User: The target is a Rieske domain-containing protein from Alphaproteobacteria.

Target sequence: MSENGWHAICQNTDIDEGGMLPFEVGNFQVALYKVNGEIFATDNVCTHGMALLTDGFLDDDVVECPLHGGMFNVKTGKALCEPVDCDVKVYKTRQVDDRIEVLLSE

Starting antibody Fv (HC and LC, each numbered sequentially): VH: QVQLVQSGAEMKKPGASVKVSCKASGYTFTSSQMHWVRQAPGQGLEWMGWIIVYSGYTNYAQKFQDWVTMTRDTSINTAYMELRLRSDDTAVYYCARRSGDPGSNGLGDWGQGTLVTVSS VL: DIQMTQSPSFLSASVGDRVTITCRASQGIRNKLAWYQQKPGKAPKLLIYAASNLQRGVPSRFGGSGSGTEFTLTISSLQPEDFATYYCQQVLRTPKTFGPGTKVEIK

This is the structural model for those sequences.
């Protein structure tokens, strides 16, 4: 159950540096990314097709969708190359002790 | 066949800037990323940064932040690296394209290199 | 920054020898490692990506292994055209640091 829209998702140690973790809560499909020790979160469904970003490849702060190679900045959600032309939604994150929480209000 | 053809050698003084070009052919220029790597005479390889050609998005090594600018012109399939030069920036500068395999991150195609000499 | 080291710095070997070059990262980099060959006056050439995957067109005598912090490049039967300097590169995160290189000389 969330508190003020914040949902506990995982522990910080569940995600390696340069790694990704999928998570589902309610109707949200969320991708988590660890970039230089910091956790970022986006929608996990690629805006071009019905592929999951966490099945793709993370290079720095850029995730590459496995289906057709569309790329997004995981910090801002900005679409960075074809075939994607719509940004992916980003979510705020926070770390409370070892727990990662994501703000899922909208 | 992938080719990356770089501009010719440059001789510059400290405080000047150099803009090295890298013209791509043999693939869809906007479908990949371009990296820049330099090598001082007799030394090893030093990674400078990369650009996603489609969007112009860049990541630089912290050492080159504020000194380097990487750009591209997709109408002529050309990537650029501009560097404000200091006396220790003499090197061969390479452009290199990420391999075509998804997730590889290896640099599979390289330009011939551009020697930039900095002397007072 | 992730520091990369290589050993040995130089090695001399005969044609047909098995050659092993090691690369060490200062922190875990998973399998995010590439190997390059560079001959004098030439641009580097990609040999191995993702620690163990042979790049297209590279002879099968080259192989890579390792993960985390320790990696090896192996040449199973050294050929005269293999004298060169070999570099590893971590590709996990910026700056995508190269190792200092290993020069291989043929006796």
């Amino acid at each position: 159950m969330s508190e003020n829209g914040w949902h506990a998702i995982c522990q910080n140690t569940d995600i390696d540096e340069g790694g990704m973790l999928p998570f589902e809560v309610g109707n949200f499909q969320v991708a988590l990314y660890k970039v230089n020790g910091e956790i970022f979160a986006t929608d996990n469904v690629c805006t071009h097709g019905m592929a999951l970003l966490t099945d793709g490849f993370l290079d720095d702060d850029v995730v590459e969708c496995p289906l057709h190679g569309g790329m997004f900045n995981v910090k801002t959600g900005k679409a960075l190359c074809e075939p994607v032309d719509c940004d992916v939604k980003v979510y705020k994150t926070r770390q409370v002790d070892d727990r990662i929480e994501v703000l899922l209000s909208e | 066949q992938v080719q990356l053809v770089q501009s010719g050698a440059e001789m510059k003084k400290p405080g000047a800037s150099v803009k090295v070009s890298c013209k791509a052919s043999g693939y869809t220029f906007t479908s990949s990323q371009m990296h820049w790597v330099r090598q001082a005479p007799g030394q090893g390889l030093e990674w400078m940064g990369w650009i996603i050609v489609y969007s112009g998005y860049t990541n630089y090594a912290q050492k080159f932040q504020d000194w380097v600018t990487m750009t591209r012109d997709t109408s002529i399939n050309t990537a650029y690296m501009e560097l404000r030069l200091r006396s220790d920036d003499t090197a061969v500068y390479y452009c290199a394209r990420r391999s075509g395999d998804p997730g590889s991150n290896g640099l599979g195609d390289w330009g011939q290199g551009t020697l930039v000499t900095v002397s007072s | 920054d992730i520091q990369m080291t290589q050993s040995p710095s130089f090695l001399s070997a005969s044609v047909g020898d098995r050659v092993t070059i090691t690369c060490r990262a200062s922190q875990g980099i998973r399998n995010k490692l590439a190997w390059y060959q560079q001959k004098p006056g030439k641009a580097p050439k990609l040999l191995i990506y993702a620690a163990s995957n042979l790049q297209r067109g590279v002879p099968s005598r080259f192989g890579g292994s390792g993960s985390g912090t320790e990696f090896t490049l192996t040449i199973s039967s050294l050929q005269p055209e293999d004298f060169a300097t070999y570099y590893c590169q971590q590709v996990l995160r910026t700056p995508k640091t190269f190792g200092p290189g290993t020069k291989v000389e043929i006796k």

The structures and outcomes discussed here are a model's predictions, plausible but unconfirmed by measurement.

What does LC T94N do in the first round?

Model: Predicted binding is weaker, so the starting sequence remains the working design. LC T94 hydrogen-bonds to target D60 through both its backbone and its hydroxyl. With asparagine, the model finds no reliable placement for the antibody. The longer amide may be unable to reproduce that close pairing.

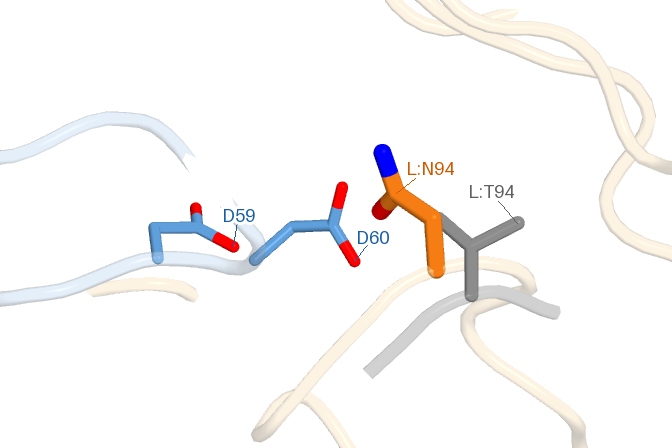
LC T94N beside target D59 and D60, with the old side chain in gray, the new one in orange and target residues in blue. Throughout, dashed lines are the polar contacts of just the one model drawn; the text counts only contacts that most of the models share.

User: What about HC G103Y + LC R30N?

Model: The pair is predicted to impair binding and is dropped. HC G103 grazes target F57 and E64, and the tyrosine only brushes target D55, F57 and P66. At LC 30, slight contact with target D16 through G19 shrinks to D16 alone. Elsewhere, HC I52 gains target M71 and LC K32 gains target F57, but HC W50 loses its contact with target D59 and its hydrogen bond to D60, while HC Y57 no longer rests against target D61. That loosening around the aspartates may be the cost, though either mutation could cause it.

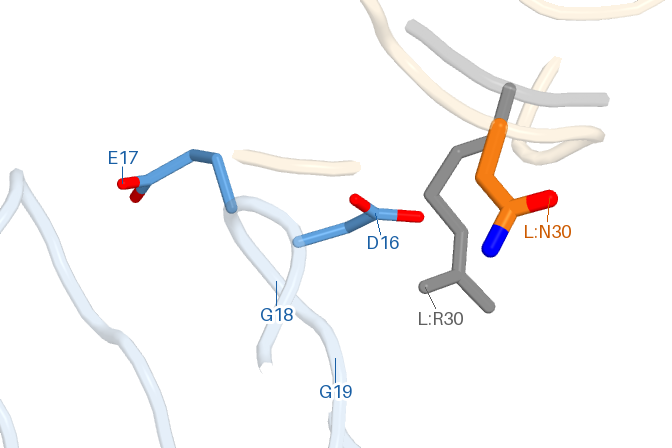
LC R30N with target D16, E17, G18 and G19.

User: And HC Y57F?

Model: This is a far poorer predicted binder, and the tyrosine stays. HC Y57 lies against target D61, V62 and L80 and hydrogen-bonds to D61 and N73. Phenylalanine removes only the hydroxyl, yet the modelled complex becomes uncertain, which suggests those hydrogen bonds anchor the ring.

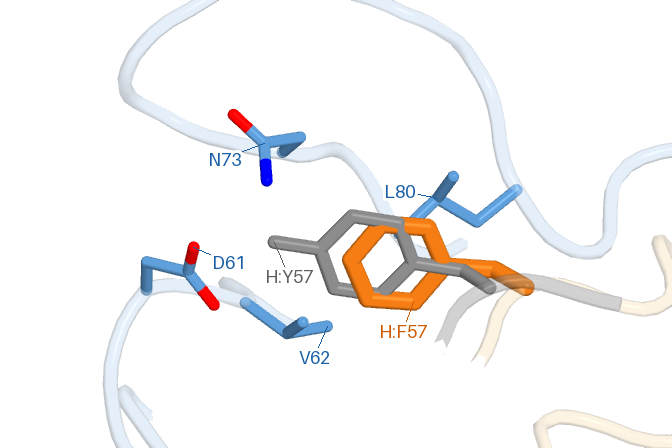
HC Y57F with target D61, V62, N73 and L80.

User: How does HC N59E fare?

Model: Predicted binding is much weaker, so it is discarded. HC N59 hydrogen-bonds to target D60 and D61, whereas the glutamate variant has no dependable pose. A likely reason is that an amide can donate hydrogen bonds to these aspartates, while a carboxylate repels them.

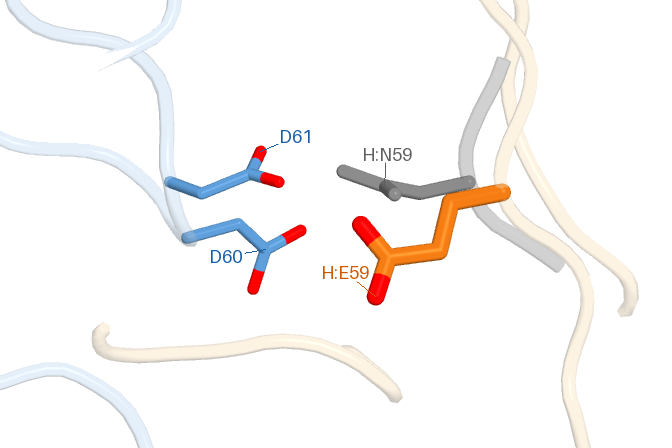
HC N59E, laid onto the earlier design's pose, with target D60 and D61.

User: What happens with HC I52Y + LC K96Y?

Model: Together they are predicted to impair binding severely, and neither is kept. HC I52 sits against target V62 and L80, and LC K96 forms salt bridges with target D59 and D60. The variant cannot be placed with confidence. One tyrosine may crowd a hydrophobic patch and the other removes a complementary charge, but their effects cannot be separated.

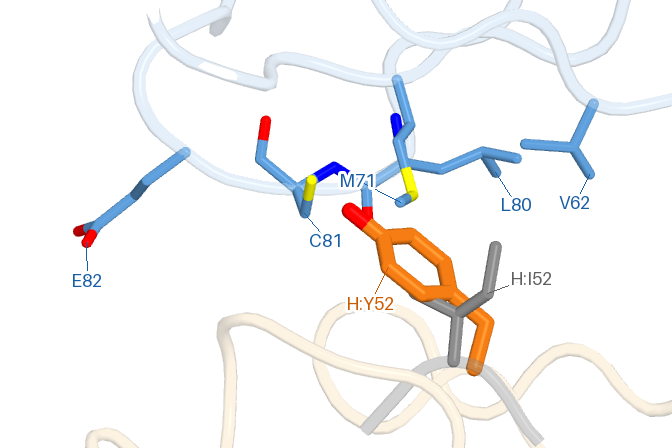
HC I52Y, laid onto the earlier design's pose, with target V62, M71, L80, C81 and E82.

User: What does HC Y54D do?

Model: Predicted binding is stronger, and this becomes the working design. The tyrosine rests on target C81 and E82. Aspartate keeps the C81 contact and adds a hydrogen bond to the E82 backbone, while HC I52 picks up target M71. These gains apparently outweigh having a negative charge close to the side chain of target E82.

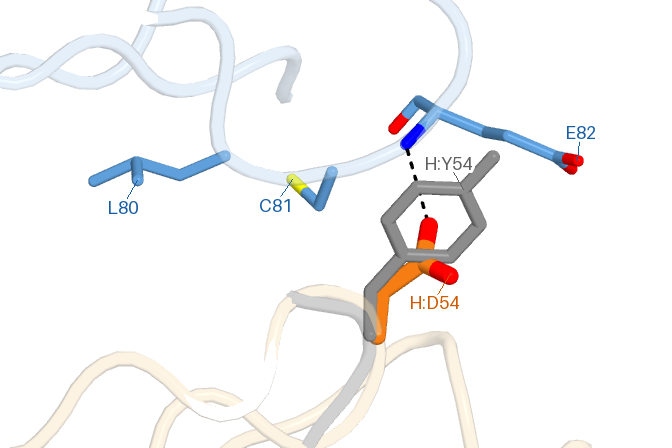
HC Y54D with target L80, C81 and E82.

User: And HC Q33R + LC T94E?

Model: The result is a much poorer predicted binder with no settled pose, so the working design is unchanged. HC Q33 only skims target D59 and M71, while LC T94 hydrogen-bonds to target D60. Glutamate would put like charges together there, and arginine may fit badly beside the methionine. Either or both could be responsible.

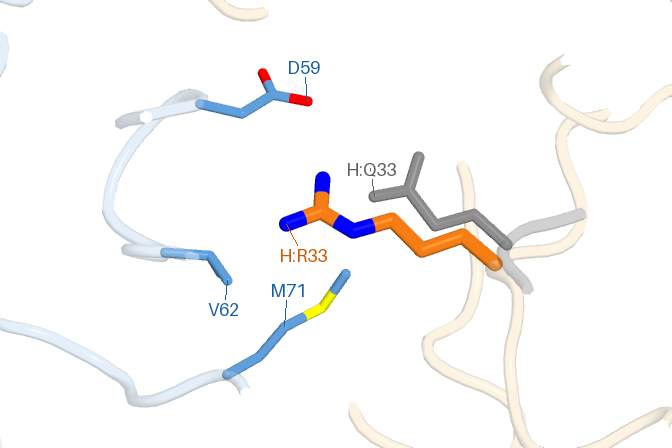
HC Q33R, laid onto the earlier design's pose, with target D59, V62 and M71.

User: What about LC L92V + LC T94V?

Model: Predicted binding is far weaker, and both are set aside. LC L92 makes only glancing contact with target E17, G18, D59 and D60. At LC 94, valine has threonine's shape but lacks the hydroxyl that bonds to target D60. That loss could explain why no trustworthy pose emerges, although the shorter side chain at LC 92 may contribute.

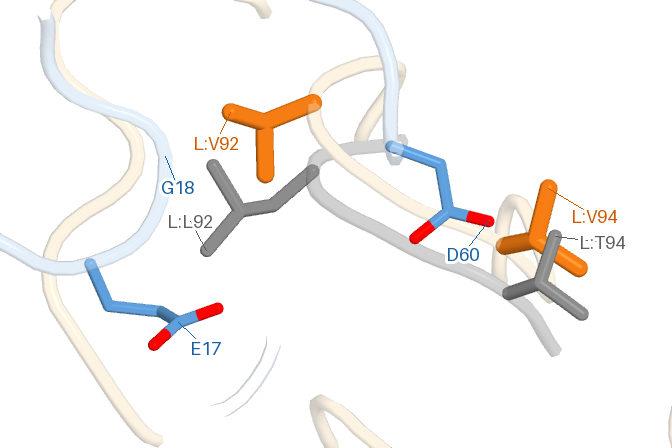
LC L92V + LC T94V with target E17, G18 and D60.

User: How does HC I52G turn out?

Model: It is predicted to impair binding greatly, so isoleucine is retained. In the working design, HC I52 covers target V62, M71 and L80, and without it the antibody's position is uncertain. Glycine probably leaves a gap over this hydrophobic patch and may also make the loop more flexible.

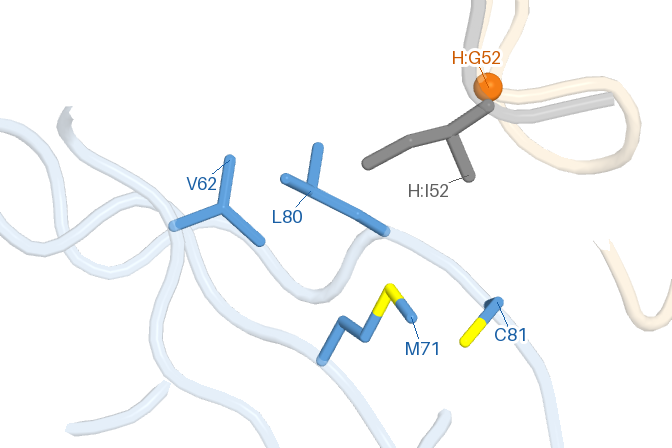
HC I52G, laid onto the earlier design's pose, with target V62, M71, L80 and C81.

User: And HC W50H + LC K96N?

Model: This variant is a far poorer predicted binder and is not carried forward. HC W50 presses against target D59 and V62 and hydrogen-bonds to D60, while LC K96 pairs its charge with both aspartates. The model cannot dock the variant convincingly. A smaller ring and a lost positive charge could each undermine the hold on the same target residues.

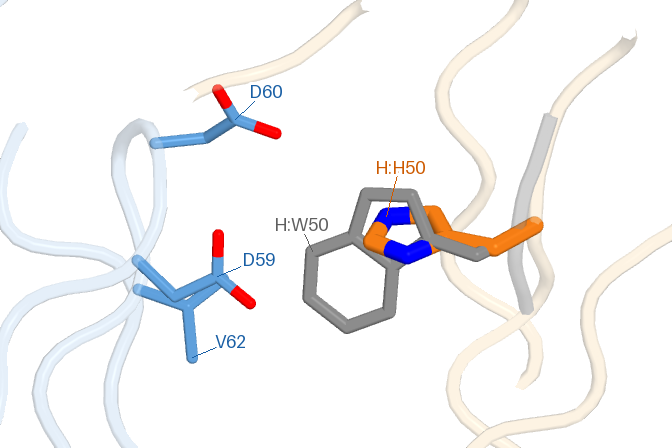
HC W50H, laid onto the earlier design's pose, with target D59, D60 and V62.

User: What does LC T94S do?

Model: Predicted binding is about the same, so the working design keeps threonine. Serine preserves both the backbone and side-chain hydrogen bonds to target D60, and LC R30 gains contact with target D16. The hydroxyl seems to matter more than the methyl group.

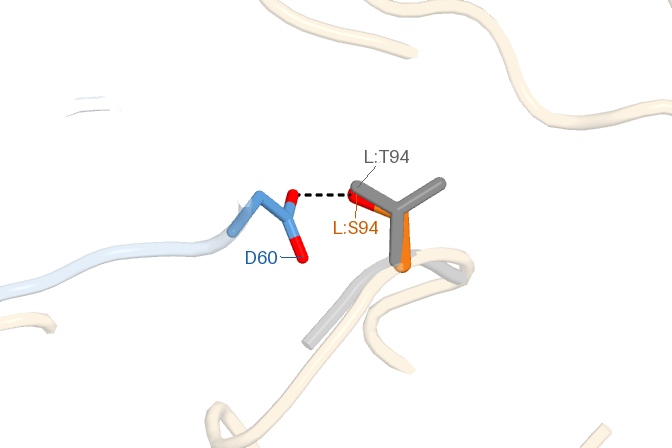
LC T94S with target D60.

User: What about HC Q33F + HC N105F?

Model: The pair is predicted to improve binding, and both join the working design. HC Q33 has only marginal contact with target D59 and M71, whereas phenylalanine settles against target V62 and M71. HC N105 hardly reaches target D59, but its replacement lies across target F57, L58 and D59. HC W50 also gains packing against target D60, and HC R98 adds a salt bridge to target D59. The rings plausibly fill loosely occupied space over hydrophobic side chains, though neither can take the credit alone.

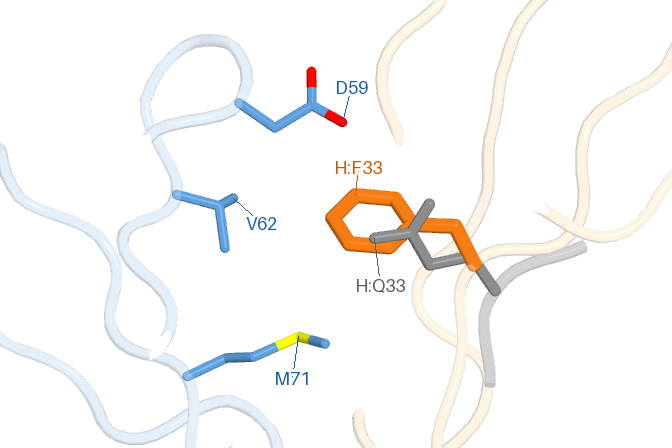
HC Q33F with target D59, V62 and M71.

User: How does LC T94S fare in this background?

Model: Here it gives a better predicted binder and enters the working design. The hydrogen bonds to target D60 are again preserved, and HC F33 now also contacts target D59. Losing the methyl may let the more tightly filled interface settle, but the contacts change too little to explain the gain firmly.

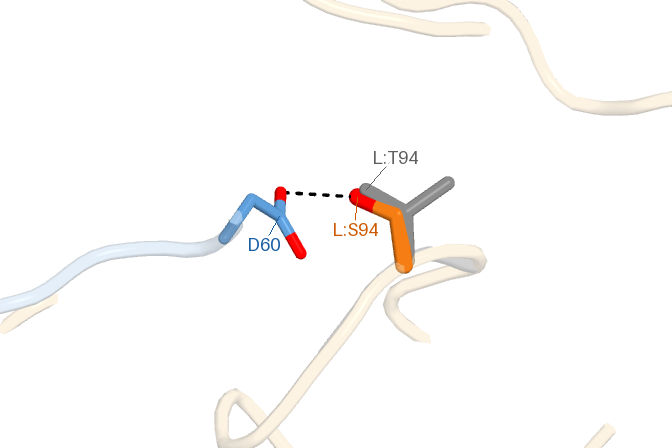
LC T94S with target D60.

User: And HC G103D?

Model: Predicted binding is much weaker, so glycine stays. HC G103 just brushes target F57, and aspartate makes fuller contact with it, so the contacts alone do not account for the result. The loop may need glycine's flexibility, or an added negative charge may be unwelcome on this acidic surface.

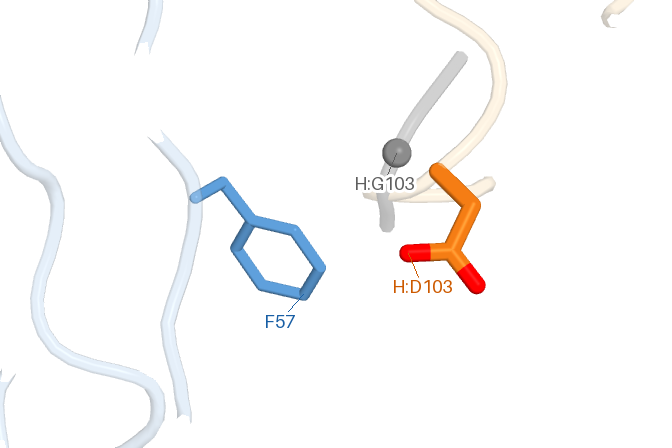
HC G103D with target F57.

User: What happens with HC D54P + HC N59Y?

Model: They are predicted to impair binding sharply and are dropped. Proline still touches target C81 but loses the hydrogen bond to the E82 backbone. Tyrosine gives up the bond from HC N59 to target D60 and finds no lasting contact of its own. HC F33 also loses target D59 and M71, and HC W50 loses target V62. The disruption appears to spread into the core, though the share of each mutation is unknown.

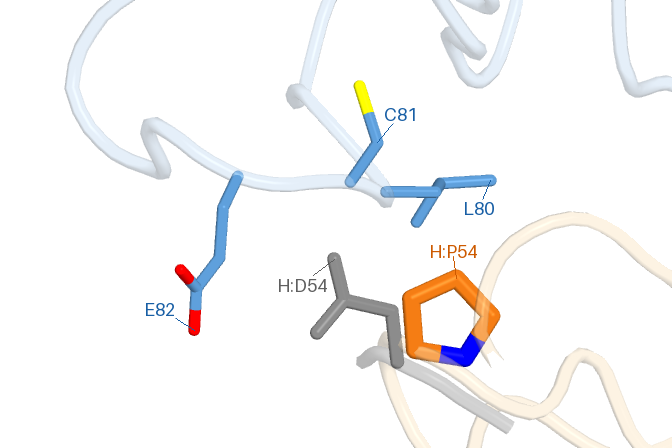
HC D54P with target L80, C81 and E82.

User: What does LC R30S do?

Model: Predicted binding is essentially unchanged, and the working design retains arginine. LC R30 touches target D16 and hydrogen-bonds to the backbone of target E17 and G18, while serine makes no persistent contact. These peripheral interactions apparently contribute little.

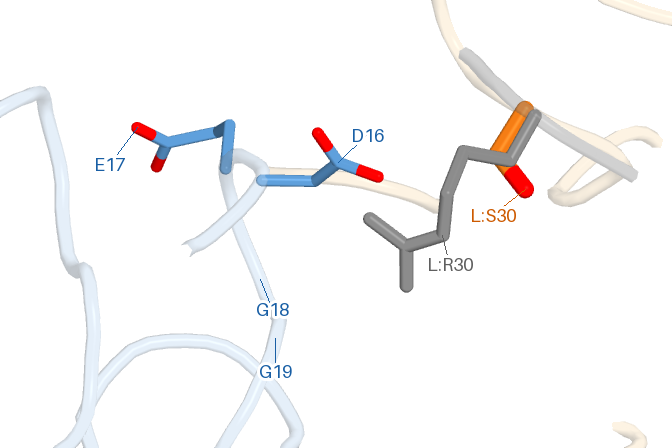
LC R30S with target D16, E17, G18 and G19.

User: And HC D54F + HC F105R?

Model: This is a poorer predicted binder, so neither is adopted. Phenylalanine at HC 54 rests on target C81 and E82 without the hydrogen bond to the E82 backbone. Arginine at HC 105 keeps contact with target D59 and bonds to the L58 backbone, but gives up packing against F57 and L58. HC F33 also loses target D59, and HC S55 loses its backbone-to-backbone hydrogen bond with target L80. Losses at either site could explain the decline.

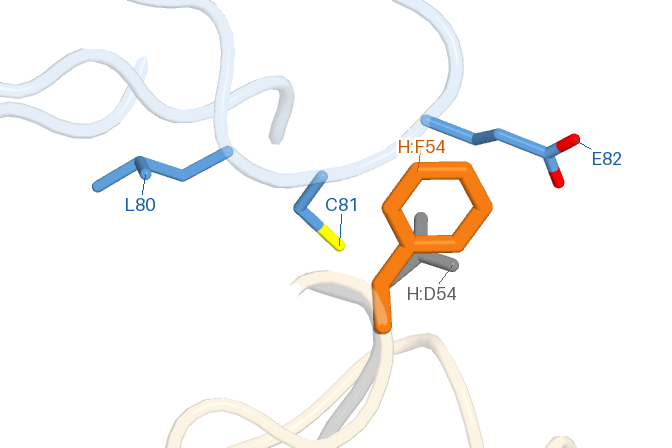
HC D54F with target L80, C81 and E82.

User: Which design is best overall?

Model: The one carrying HC Q33F + HC Y54D + HC N105F + LC T94S. Its predicted binding is far stronger than that of the starting antibody, and its interface is modelled with confidence.

Final sequence: VH: QVQLVQSGAEMKKPGASVKVSCKASGYTFTSSFMHWVRQAPGQGLEWMGWIIVDSGYTNYAQKFQDWVTMTRDTSINTAYMELRLRSDDTAVYYCARRSGDPGSFGLGDWGQGTLVTVSS VL: DIQMTQSPSFLSASVGDRVTITCRASQGIRNKLAWYQQKPGKAPKLLIYAASNLQRGVPSRFGGSGSGTEFTLTISSLQPEDFATYYCQQVLRSPKTFGPGTKVEIK

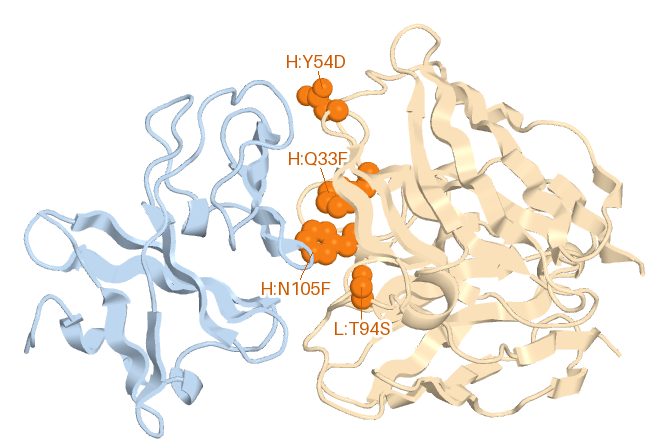
The whole final complex, with the target in pale blue, the binder in pale orange and the side chains that differ from the start as orange spheres.

User: What does this target want from a binder?

Model: The predictions favor hydrogen-bond donors and positive charges around target D59, D60 and D61. That means a small hydroxyl side chain at LC 94, an amide at HC 59 and a tyrosine at HC 57, whose hydroxyl also reaches target N73. HC W50, HC R98 and LC K96 complete this network, though none is tested alone.

Next to it, they favor hydrophobic cover for target V62, M71 and L80 from HC I52 and HC F33, and for target F57 and L58 from HC F105, with the two phenylalanines supported as a pair. At the edge, aspartate at HC 54 suits the backbone of target E82, while LC 30 tolerates serine.

The predictions argue against acidic side chains at HC 59 or HC 103, removing the hydroxyl at HC 57, stripping the side chain from HC 52, and replacing the small hydroxyl residue at LC 94 with a longer one such as asparagine.